# Exploring a nanobody interface with an E. coli adenylyltransferase/cytidyltransferase family protein

The target, an Escherichia coli adenylyltransferase/cytidyltransferase family protein: MKRFVTGLVVGKFAPLHCGHERLINTALAQCEELFIISYSVPEMPDCEPEKRLTWLQVRFPRATVLVLTPELIARYNFPAIPHNDADADIHRHYVATLCLQ

The starting nanobody, numbered sequentially along its chain: QVQLQESGGGLVQAGGSLRLSCAASGRRLFLYPMGWFRQAPGKEREFVATVSRFGDSTVYADFVKGRFTLSRDNAKNMVYLQMNSLKPEDTAVYYCGAVPGNYVVRSVDEYKYWGQGTQVTVSS

Predicted structure:
């Protein structure tokens, strides 16, 4: 039996590397449902949102992957993405606000 | 942890139209591919239509034949099934469902979250 009903992993994943993969695979083993949320302000060279989406979906097909882009923010009136340098509490609050109704 | 509630069912004459709604609460609907299924008395729950998380892909069961249109409004946390040219054979309880993961699926067994259903009755 898995220890948790729902897990959430947040990061830039720009690029995706083996440390990230170990973390996410551990979360997958512990959670019935896992969300992976990726965003970066500023954006990182050669790690465009479309590339990050592909990397995460291919490597973690059993997780729900959301990569935030200016297009998604505008289309769905999501809150503005916090800058990468914001405090961890700001990032945690942002993700909670984004995912809960 | 997402709660789904269907509405919009009712009694309609053959050839008529109904619009079903599925309201989500607890989590944002853009996290899930969504589907509609139906179940007539004495029958198994059967696939009607499914839509990707952001609406870029939609799949319909063959019996729909262009009569139903599935859409989603992620800003309002709603999914809609517009049903036109209704036939008595469409009489059933209609259920909306959400599937964890990235991809739409047709199989009822893959859907984890379900509403309570809304009755559609089409009379001759």
């Amino acid at each position: 039996m898995k220890r948790f009903v729902t897990g959430l992993v947040v990061g830039k994943f720009a690029p995706l590397h083996c440390g990230h993969e170990r973390l996410i695979n551990t979360a997958l083993a512990q959670c019935e449902e896992l969300f992976i949320i990726s965003y970066s302000v500023p954006e990182m060279p050669d790690c465009e949102p479309e590339k990050r989406l592909t990397w995460l979906q291919v490597r973690f097909p059993r997780a729900t992957v959301l990569v935030l882009t200016p297009e998604l923010i505008a289309r769905y009136n999501f809150p503005a993405i916090p800058h990468n340098d914001a405090d961890a509490d700001i990032h945690r609050h942002y993700v909670a606000t984004l995912c809960l109704q | 942890q997402v709660q789904l509630q269907e509405s919009g069912g009712g009694l309609v004459q053959a050839g008529g139209s109904l619009r079903l709604s599925c309201a989500a609460s607890g989590r944002r609907l853009f996290l899930y591919p969504m589907g509609w299924f139906r179940q007539a008395p004495g029958k198994e729950r059967e696939f009607v239509a499914t839509v990707s998380r952001f609406g870029d892909s939609t799949v319909y069961a063959d019996f729909v034949k262009g009569r139903f249109t599935l859409s989603r409004d992620n800003a309002k946390n709603m999914v809609y099934l517009q049903m036109n040219s209704l036939k008595p054979e469409d009489t059933a309880v209609y259920y909306c469902g959400a599937v964890p993961g990235n991809y739409v699926v047709r199989s009822v067994d893959e859907y984890k979250y379900w509403g309570q259903g809304t009755q559609v009755t089409v009379s001759s």

All structures and binding effects described here come from computation rather than measurement.

## 1. L31->I/Y32->F

In the nanobody's CDR1, L31 rests against target F35 and C99, while Y32 contacts F35 and hydrogen-bonds to target E33. What happens when leucine's branch moves and tyrosine loses its hydroxyl?

Computed binding goes down sharply, and the variant cannot be placed reliably. Phenylalanine cannot donate a side-chain hydrogen bond to E33, a plausible cost, though either mutation could be responsible. The starting design remains the parent.

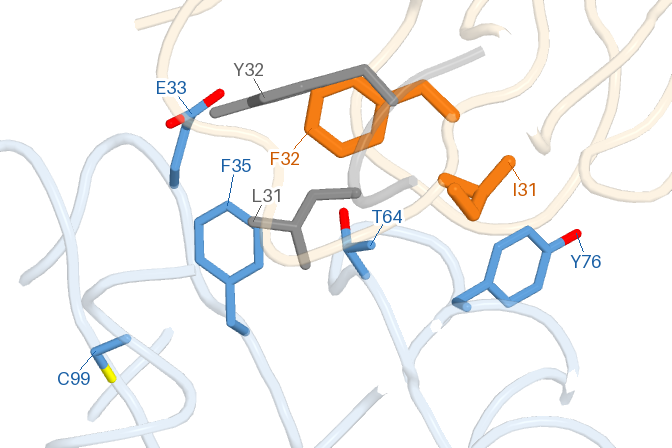
Y32->F and L31->I near target E33, F35 and C99, with old side chains gray, new ones orange and target residues blue. Each close-up shows one of several predicted models, with close polar atoms joined by dashes; the text follows the consensus of the predictions, so the two can differ.

## 2. L31->I/G101->E

The same change to L31, beside target F35 and C99, now accompanies one at CDR3's G101, whose backbone hydrogen-bonds to target T64. Is there room for glutamate?

The pair is predicted to be strongly deleterious, with no dependable binding geometry. Glutamate may crowd a spot suited to small residues, but L31->I, common to both variants so far, is also suspect.

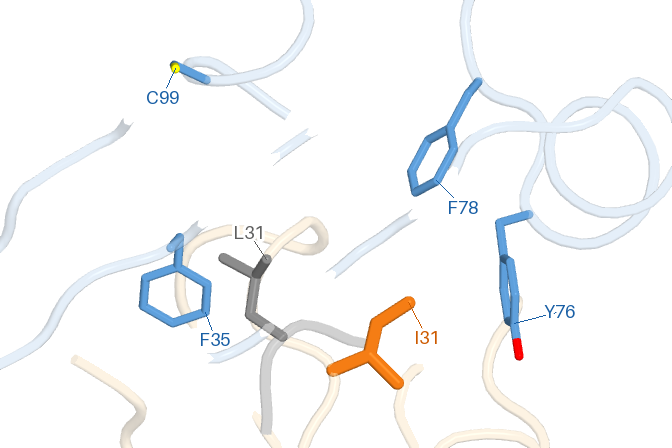
L31->I near target F35 and C99.

## 3. Y32->L/K112->H

Nanobody Y32 engages target E33 and F35, and CDR3's K112 forms a salt bridge with target E32. Can leucine and histidine stand in?

This variant is predicted to diminish binding greatly, and its placement is uncertain. Leucine has no hydroxyl and histidine is mostly uncharged, so both acidic residues may lose a partner.

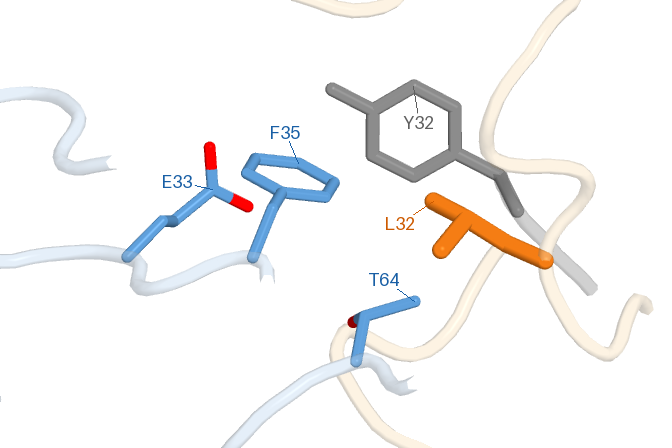
Y32->L near target E33 and F35.

## 4. F54->H/N102->Y

CDR2's F54 lies against target L66, L72 and Y76. CDR3's N102 touches target Q57 and hydrogen-bonds to the backbone of A63 and V65. How do different rings fare here?

Computed binding falls steeply, leaving no trustworthy model of the complex. Histidine is probably too polar for that hydrophobic patch, and tyrosine may be unable to reproduce asparagine's compact bonding.

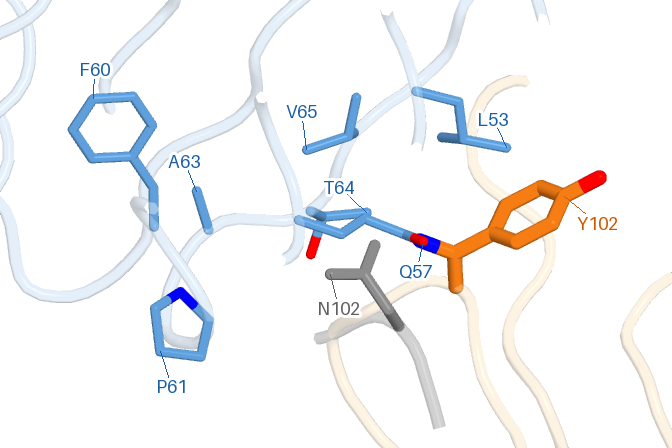
N102->Y near target Q57, A63 and V65.

## 5. F30->S/P100->A

CDR1's F30 nestles among target L66, F78 and L98, and CDR3's P100 leans on target E33. What if both shrink?

The predicted effect is severely deleterious, and no convincing pose emerges. Serine would leave hydrophobic surface uncovered, while alanine could loosen a loop that proline stiffens.

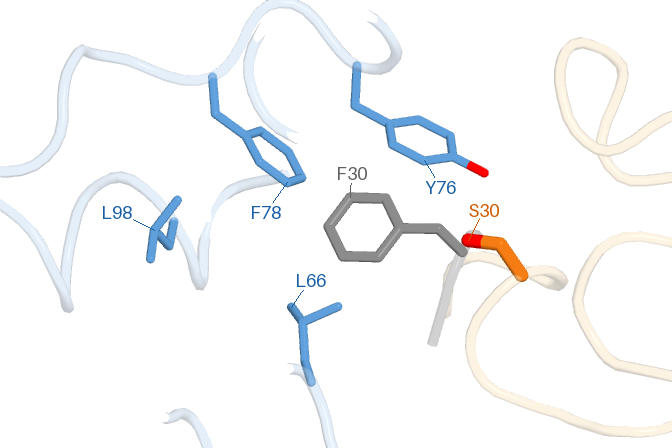
F30->S near target L66, F78 and L98.

## 6. Y32->D/N102->E

Nanobody Y32 donates a hydrogen bond to target E33, and N102 bonds to the backbone of target A63 and V65. Will acidic side chains serve?

Computed binding drops heavily, again without a reliable pose. Aspartate would probably repel E33, and glutamate lacks asparagine's ability to donate to backbone carbonyls.

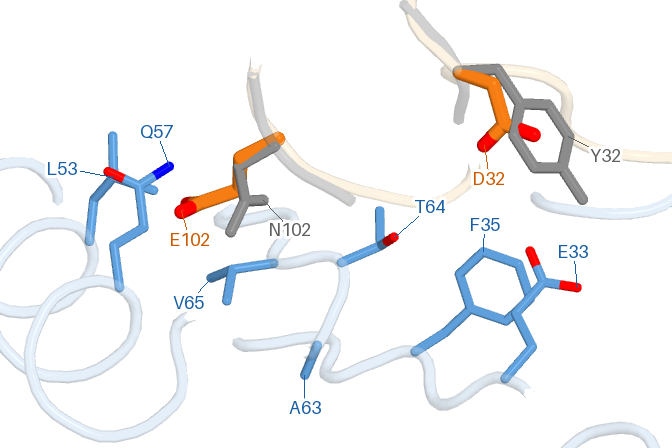
N102->E and Y32->D near target E33, A63 and V65, overlaid on the parent's pose.

## 7. R28->L/R106->I

CDR1's R28 touches target C99, L100 and Q101 and makes a backbone-to-backbone hydrogen bond with C99. CDR3's R106 has no lasting target contact. What follows when both become hydrophobic?

The variant is predicted to diminish binding. L28 moves to target Y76 and F78, giving up the C99 bond, and nanobody L29 meets C99 instead. Nanobody F30 loses target F78 and L98, and R27 loses its salt bridge to E33. This CDR1 rearrangement may be the cost, though its cause is unresolved.

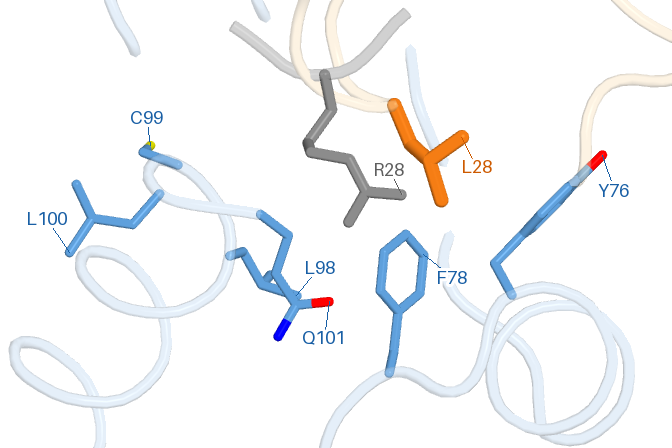
R28->L near target Y76, F78 and C99.

## 8. Y32->M/R53->F

Nanobody Y32 meets target E33 and F35, while CDR2's R53 touches target T64 and hydrogen-bonds to the V65 backbone. Can nonpolar side chains take over?

Computed binding declines dramatically, and the docking is unreliable. Neither replacement can supply the original side-chain hydrogen bonding, which plausibly matters along these target strands.

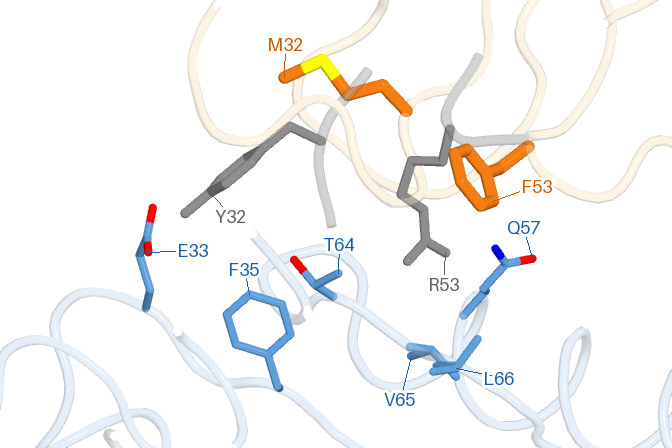
R53->F and Y32->M near target E33, F35, T64 and V65.

## 9. R27->Y/Y103->H

CDR1's R27 contacts target T6 and F35, hydrogen-bonding to T6 and forming a salt bridge with E33. CDR3's Y103 only grazes target Q57. How much do they matter?

The pair is predicted to be neutral. Y27 rests on target T6 and L100, and H103 makes no stable contact. Nanobody G26 gains a backbone bond with target Q101, and F54 reaches F78, perhaps offsetting the lost salt bridge. The parent is still the starting design.

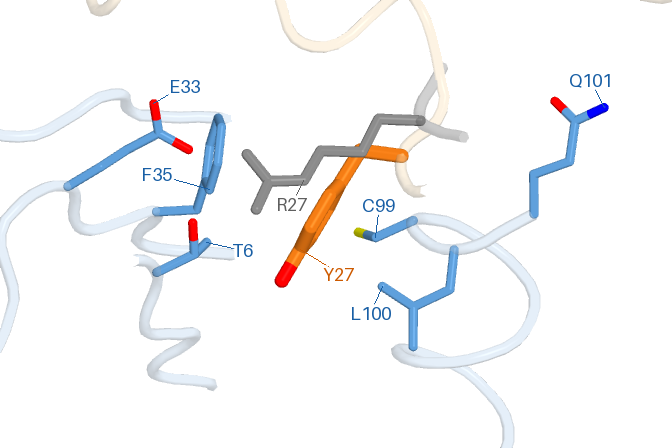
R27->Y near target T6, E33 and L100.

## 10. R28->L/G101->S

Nanobody R28 runs along target C99, L100 and Q101, and G101 bonds through its backbone to target T64. What does leucine do when paired with serine?

Computed binding goes up, making this variant the parent. L28 settles against target F35 and C99 and keeps the C99 backbone bond, while S101 merely brushes T64. Nanobody L31 gains target L66, although R27 loses T6 and its E33 salt bridge.

Leucine seems to suit this hydrophobic surface when the backbone bond survives. Its different placement in variant 7 cautions against crediting it alone.

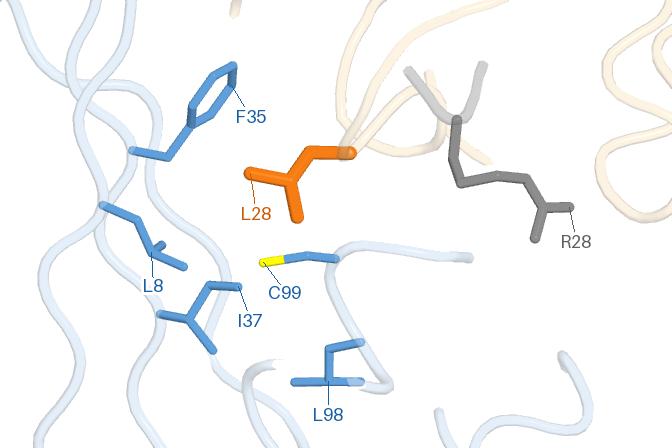
R28->L near target F35 and C99, with the old nanobody overlaid on the new pose.

## 11. R27->K/R53->Q

In this parent, nanobody R27 lightly touches target C99, and R53 hydrogen-bonds to the target's V65 backbone. Are other polar residues equivalent?

The mutations are predicted to be deleterious. K27 keeps the faint contact, but Q53 loses the V65 bond and only skims T64. Shorter reach may explain the cost, despite new backbone bonds from nanobody F54 to target Y76 and S101 to T64.

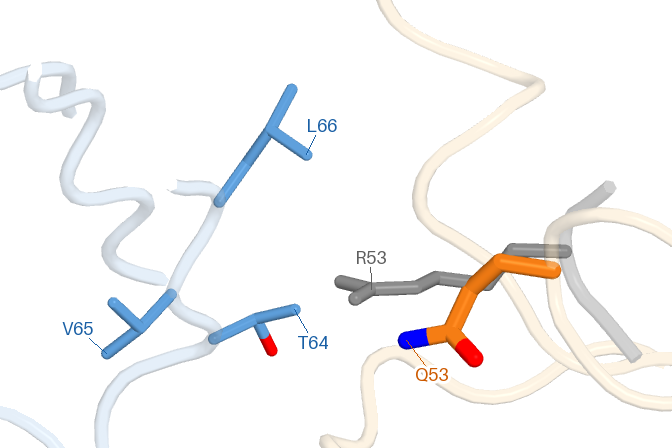
R53->Q near target T64 and V65.

## 12. P33->V/V104->L

Neither the nanobody's P33, in CDR1, nor its V104, in CDR3, touches the target consistently. Can changing them make a difference?

This pair is predicted to boost binding and becomes the parent. Both replacements stay off the target. Nanobody P100 gains target T64, while N102 and Y103 lose interactions with Q57. The contacts do not explain the gain; altered loop shape is one possibility.

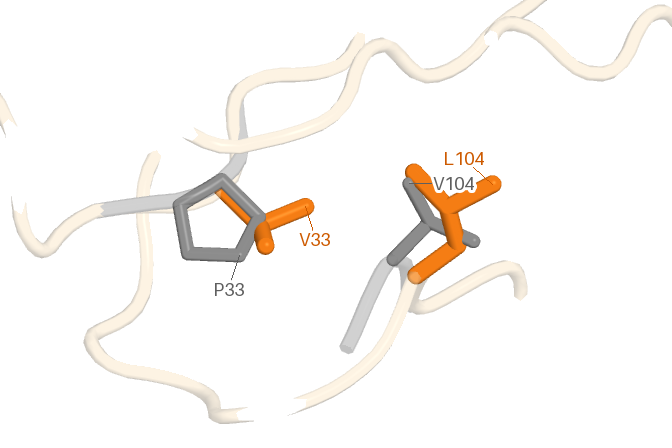
P33->V and V104->L, with no target residue close enough to draw.

## 13. F30->M/Y103->F

Nanobody F30 now contacts target L66, F78 and Q101, and Y103 is at the fringe of target Q57. What comes of a flexible chain at 30 and no hydroxyl at 103?

Computed binding goes down. M30 shifts to target L72, Y76 and F78, and F103 has no persistent contact. Nanobody F54 loses Y76 and F78, and L28 loses F35, although R27 regains its E33 salt bridge. Methionine may be disturbing its neighbors' hydrophobic fit.

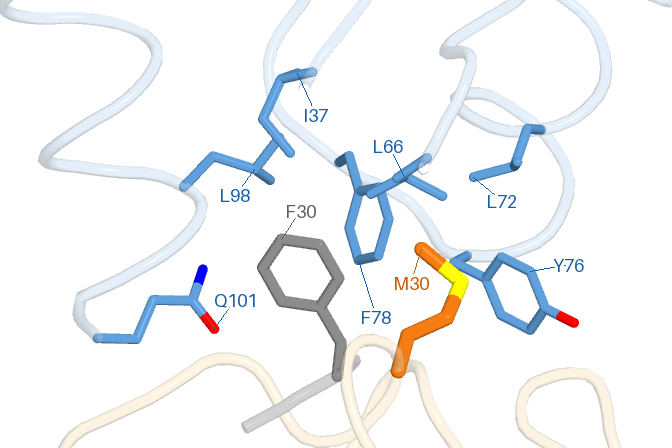
F30->M near target L66, L72, Y76 and F78.

## 14. L28->I/N102->T

Nanobody L28 sits against target F35 and C99 and shares a backbone bond with C99. N102 bonds to the backbone of target A63 and V65. Do beta-branched residues fit?

The variant is predicted to diminish binding markedly. I28 retains the hydrophobic contacts without the C99 bond, and T102 holds V65 but releases A63. Similar size apparently does not guarantee the geometry these hydrogen bonds need.

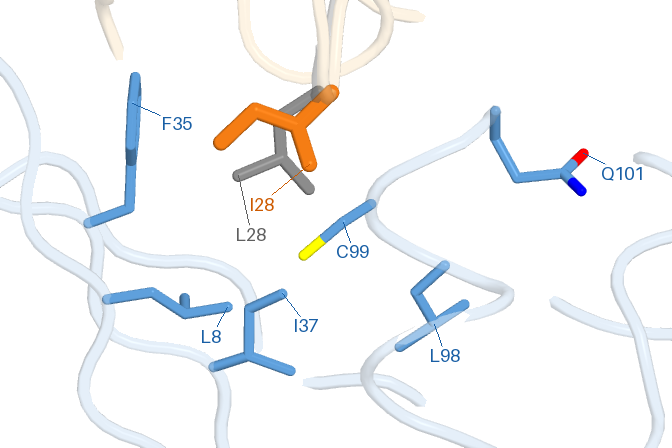
L28->I near target F35 and C99.

## 15. L29->V/Y103->H

CDR1's L29 scarcely reaches target Q101, much as nanobody Y103 scarcely reaches Q57. What does trimming both do?

Computed binding is essentially unchanged, and the parent is kept. Neither replacement holds a target contact, while nanobody Q1 adds a backbone bond to target E33. Both positions appear peripheral, consistent with Y103->H in variant 9.

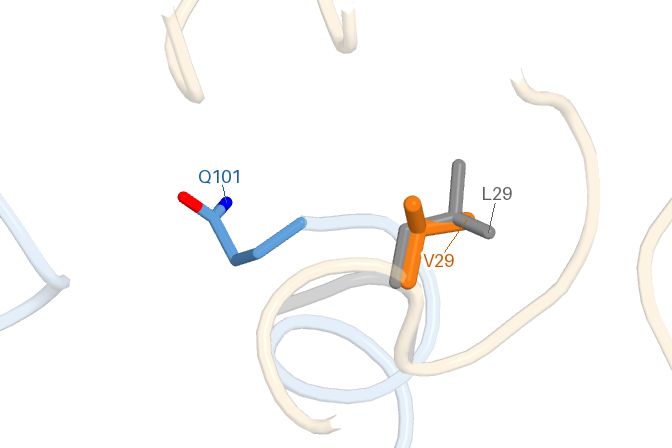
L29->V near target Q101.

## 16. L28->R/S101->G

Nanobody L28 contacts target F35 and C99, and S101 brushes target T64. With V33 and L104 in place, what does restoring the original residues do?

The reversal is predicted to be deleterious. R28 keeps the C99 bond but trades F35 for L100 and Q101, and G101 recovers its T64 bond. Nanobody L31 loses target L66, and P100 loses T64. This supports L28 and S101 as a pair, possibly through better hydrophobic packing.

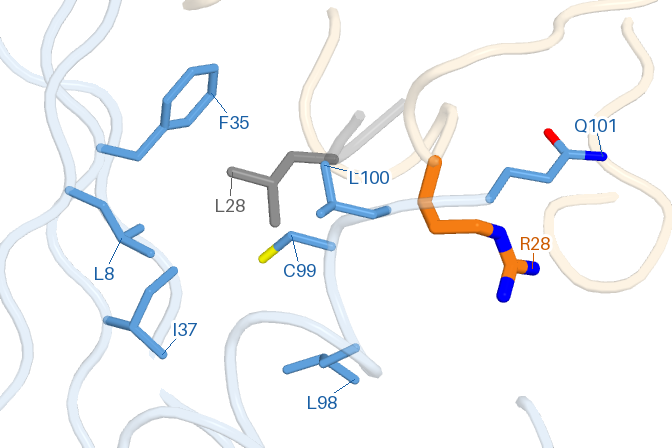
L28->R near target F35, C99, L100 and Q101.

## 17. L28->F/Y103->R

Nanobody L28 combines contact with target F35 and a backbone bond to C99, while Y103 lies just by target Q57. How do an aromatic ring and a positive charge compare?

Computed binding decreases. F28 touches target L8 as well as F35 and C99, but the backbone bond disappears, and R103 finds no steady partner. Extra bulk may displace the loop; that bond was also missing in variants 7 and 14.

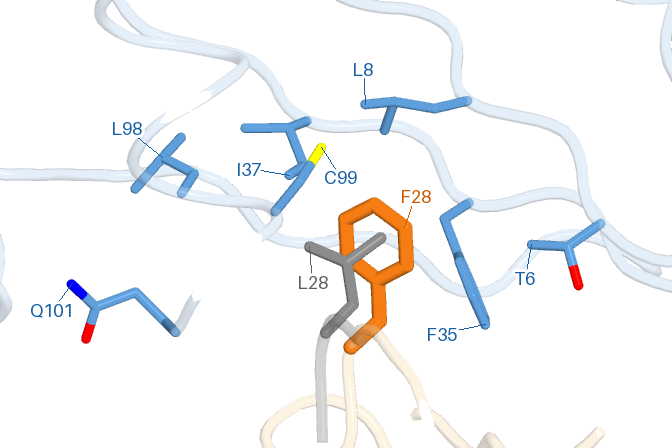
L28->F near target L8, F35 and C99.

## 18. L29->F/D56->F

Nanobody L29 grazes target Q101, and CDR2's D56 grazes target Y76. What do phenylalanines do at these edges?

They are predicted to diminish binding, so the parent stands. F56 lies against target R75 and Y76, while F29 makes no lasting contact. Nanobody P100 loses target T64, and K112 no longer rests against E33. The contacts give no clear cause, though CDR3's fit may suffer.

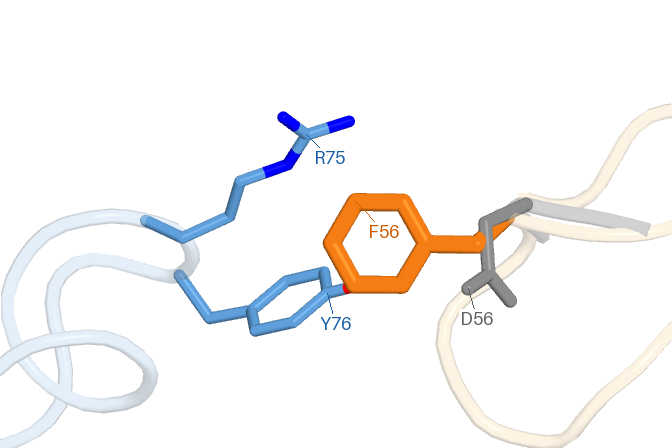
D56->F near target R75 and Y76.

## The resulting design

The best design is variant 12, carrying R28->L/P33->V/G101->S/V104->L. It is predicted to bind far better than the start, with a confidently modelled interface.

Its sequence: QVQLQESGGGLVQAGGSLRLSCAASGRLLFLYVMGWFRQAPGKEREFVATVSRFGDSTVYADFVKGRFTLSRDNAKNMVYLQMNSLKPEDTAVYYCGAVPSNYLVRSVDEYKYWGQGTQVTVSS

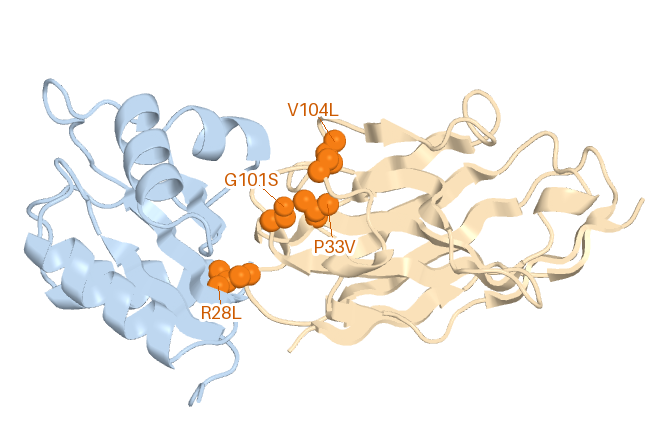
The final complex, with the target pale blue, the nanobody pale orange and side chains that differ from the start as orange spheres.

## What the predictions favor

Because mutations came in pairs, preferences at individual positions are inferences.

The target's hydrophobic surface favors nanobody L28 against F35 and C99, L31 against F35 and L66, and phenylalanines at 30 and 54 around L66 and F78. Leucine at 28 does best with its C99 backbone bond intact, in combination with S101.

The polar sites favor precise partners: nanobody Y32, K112 and Y113 for target E33, R53 for the V65 backbone, and N102 for the A63 and V65 backbone. The predictions also favor keeping nanobody P100, with V33 and L104 away from the interface, while positions 27, 29 and 103 tolerate some changes.

They argue against replacing Y32 or N102, putting polar residues at 30 or 54, and adding hydrophobic bulk at the expense of backbone hydrogen bonds.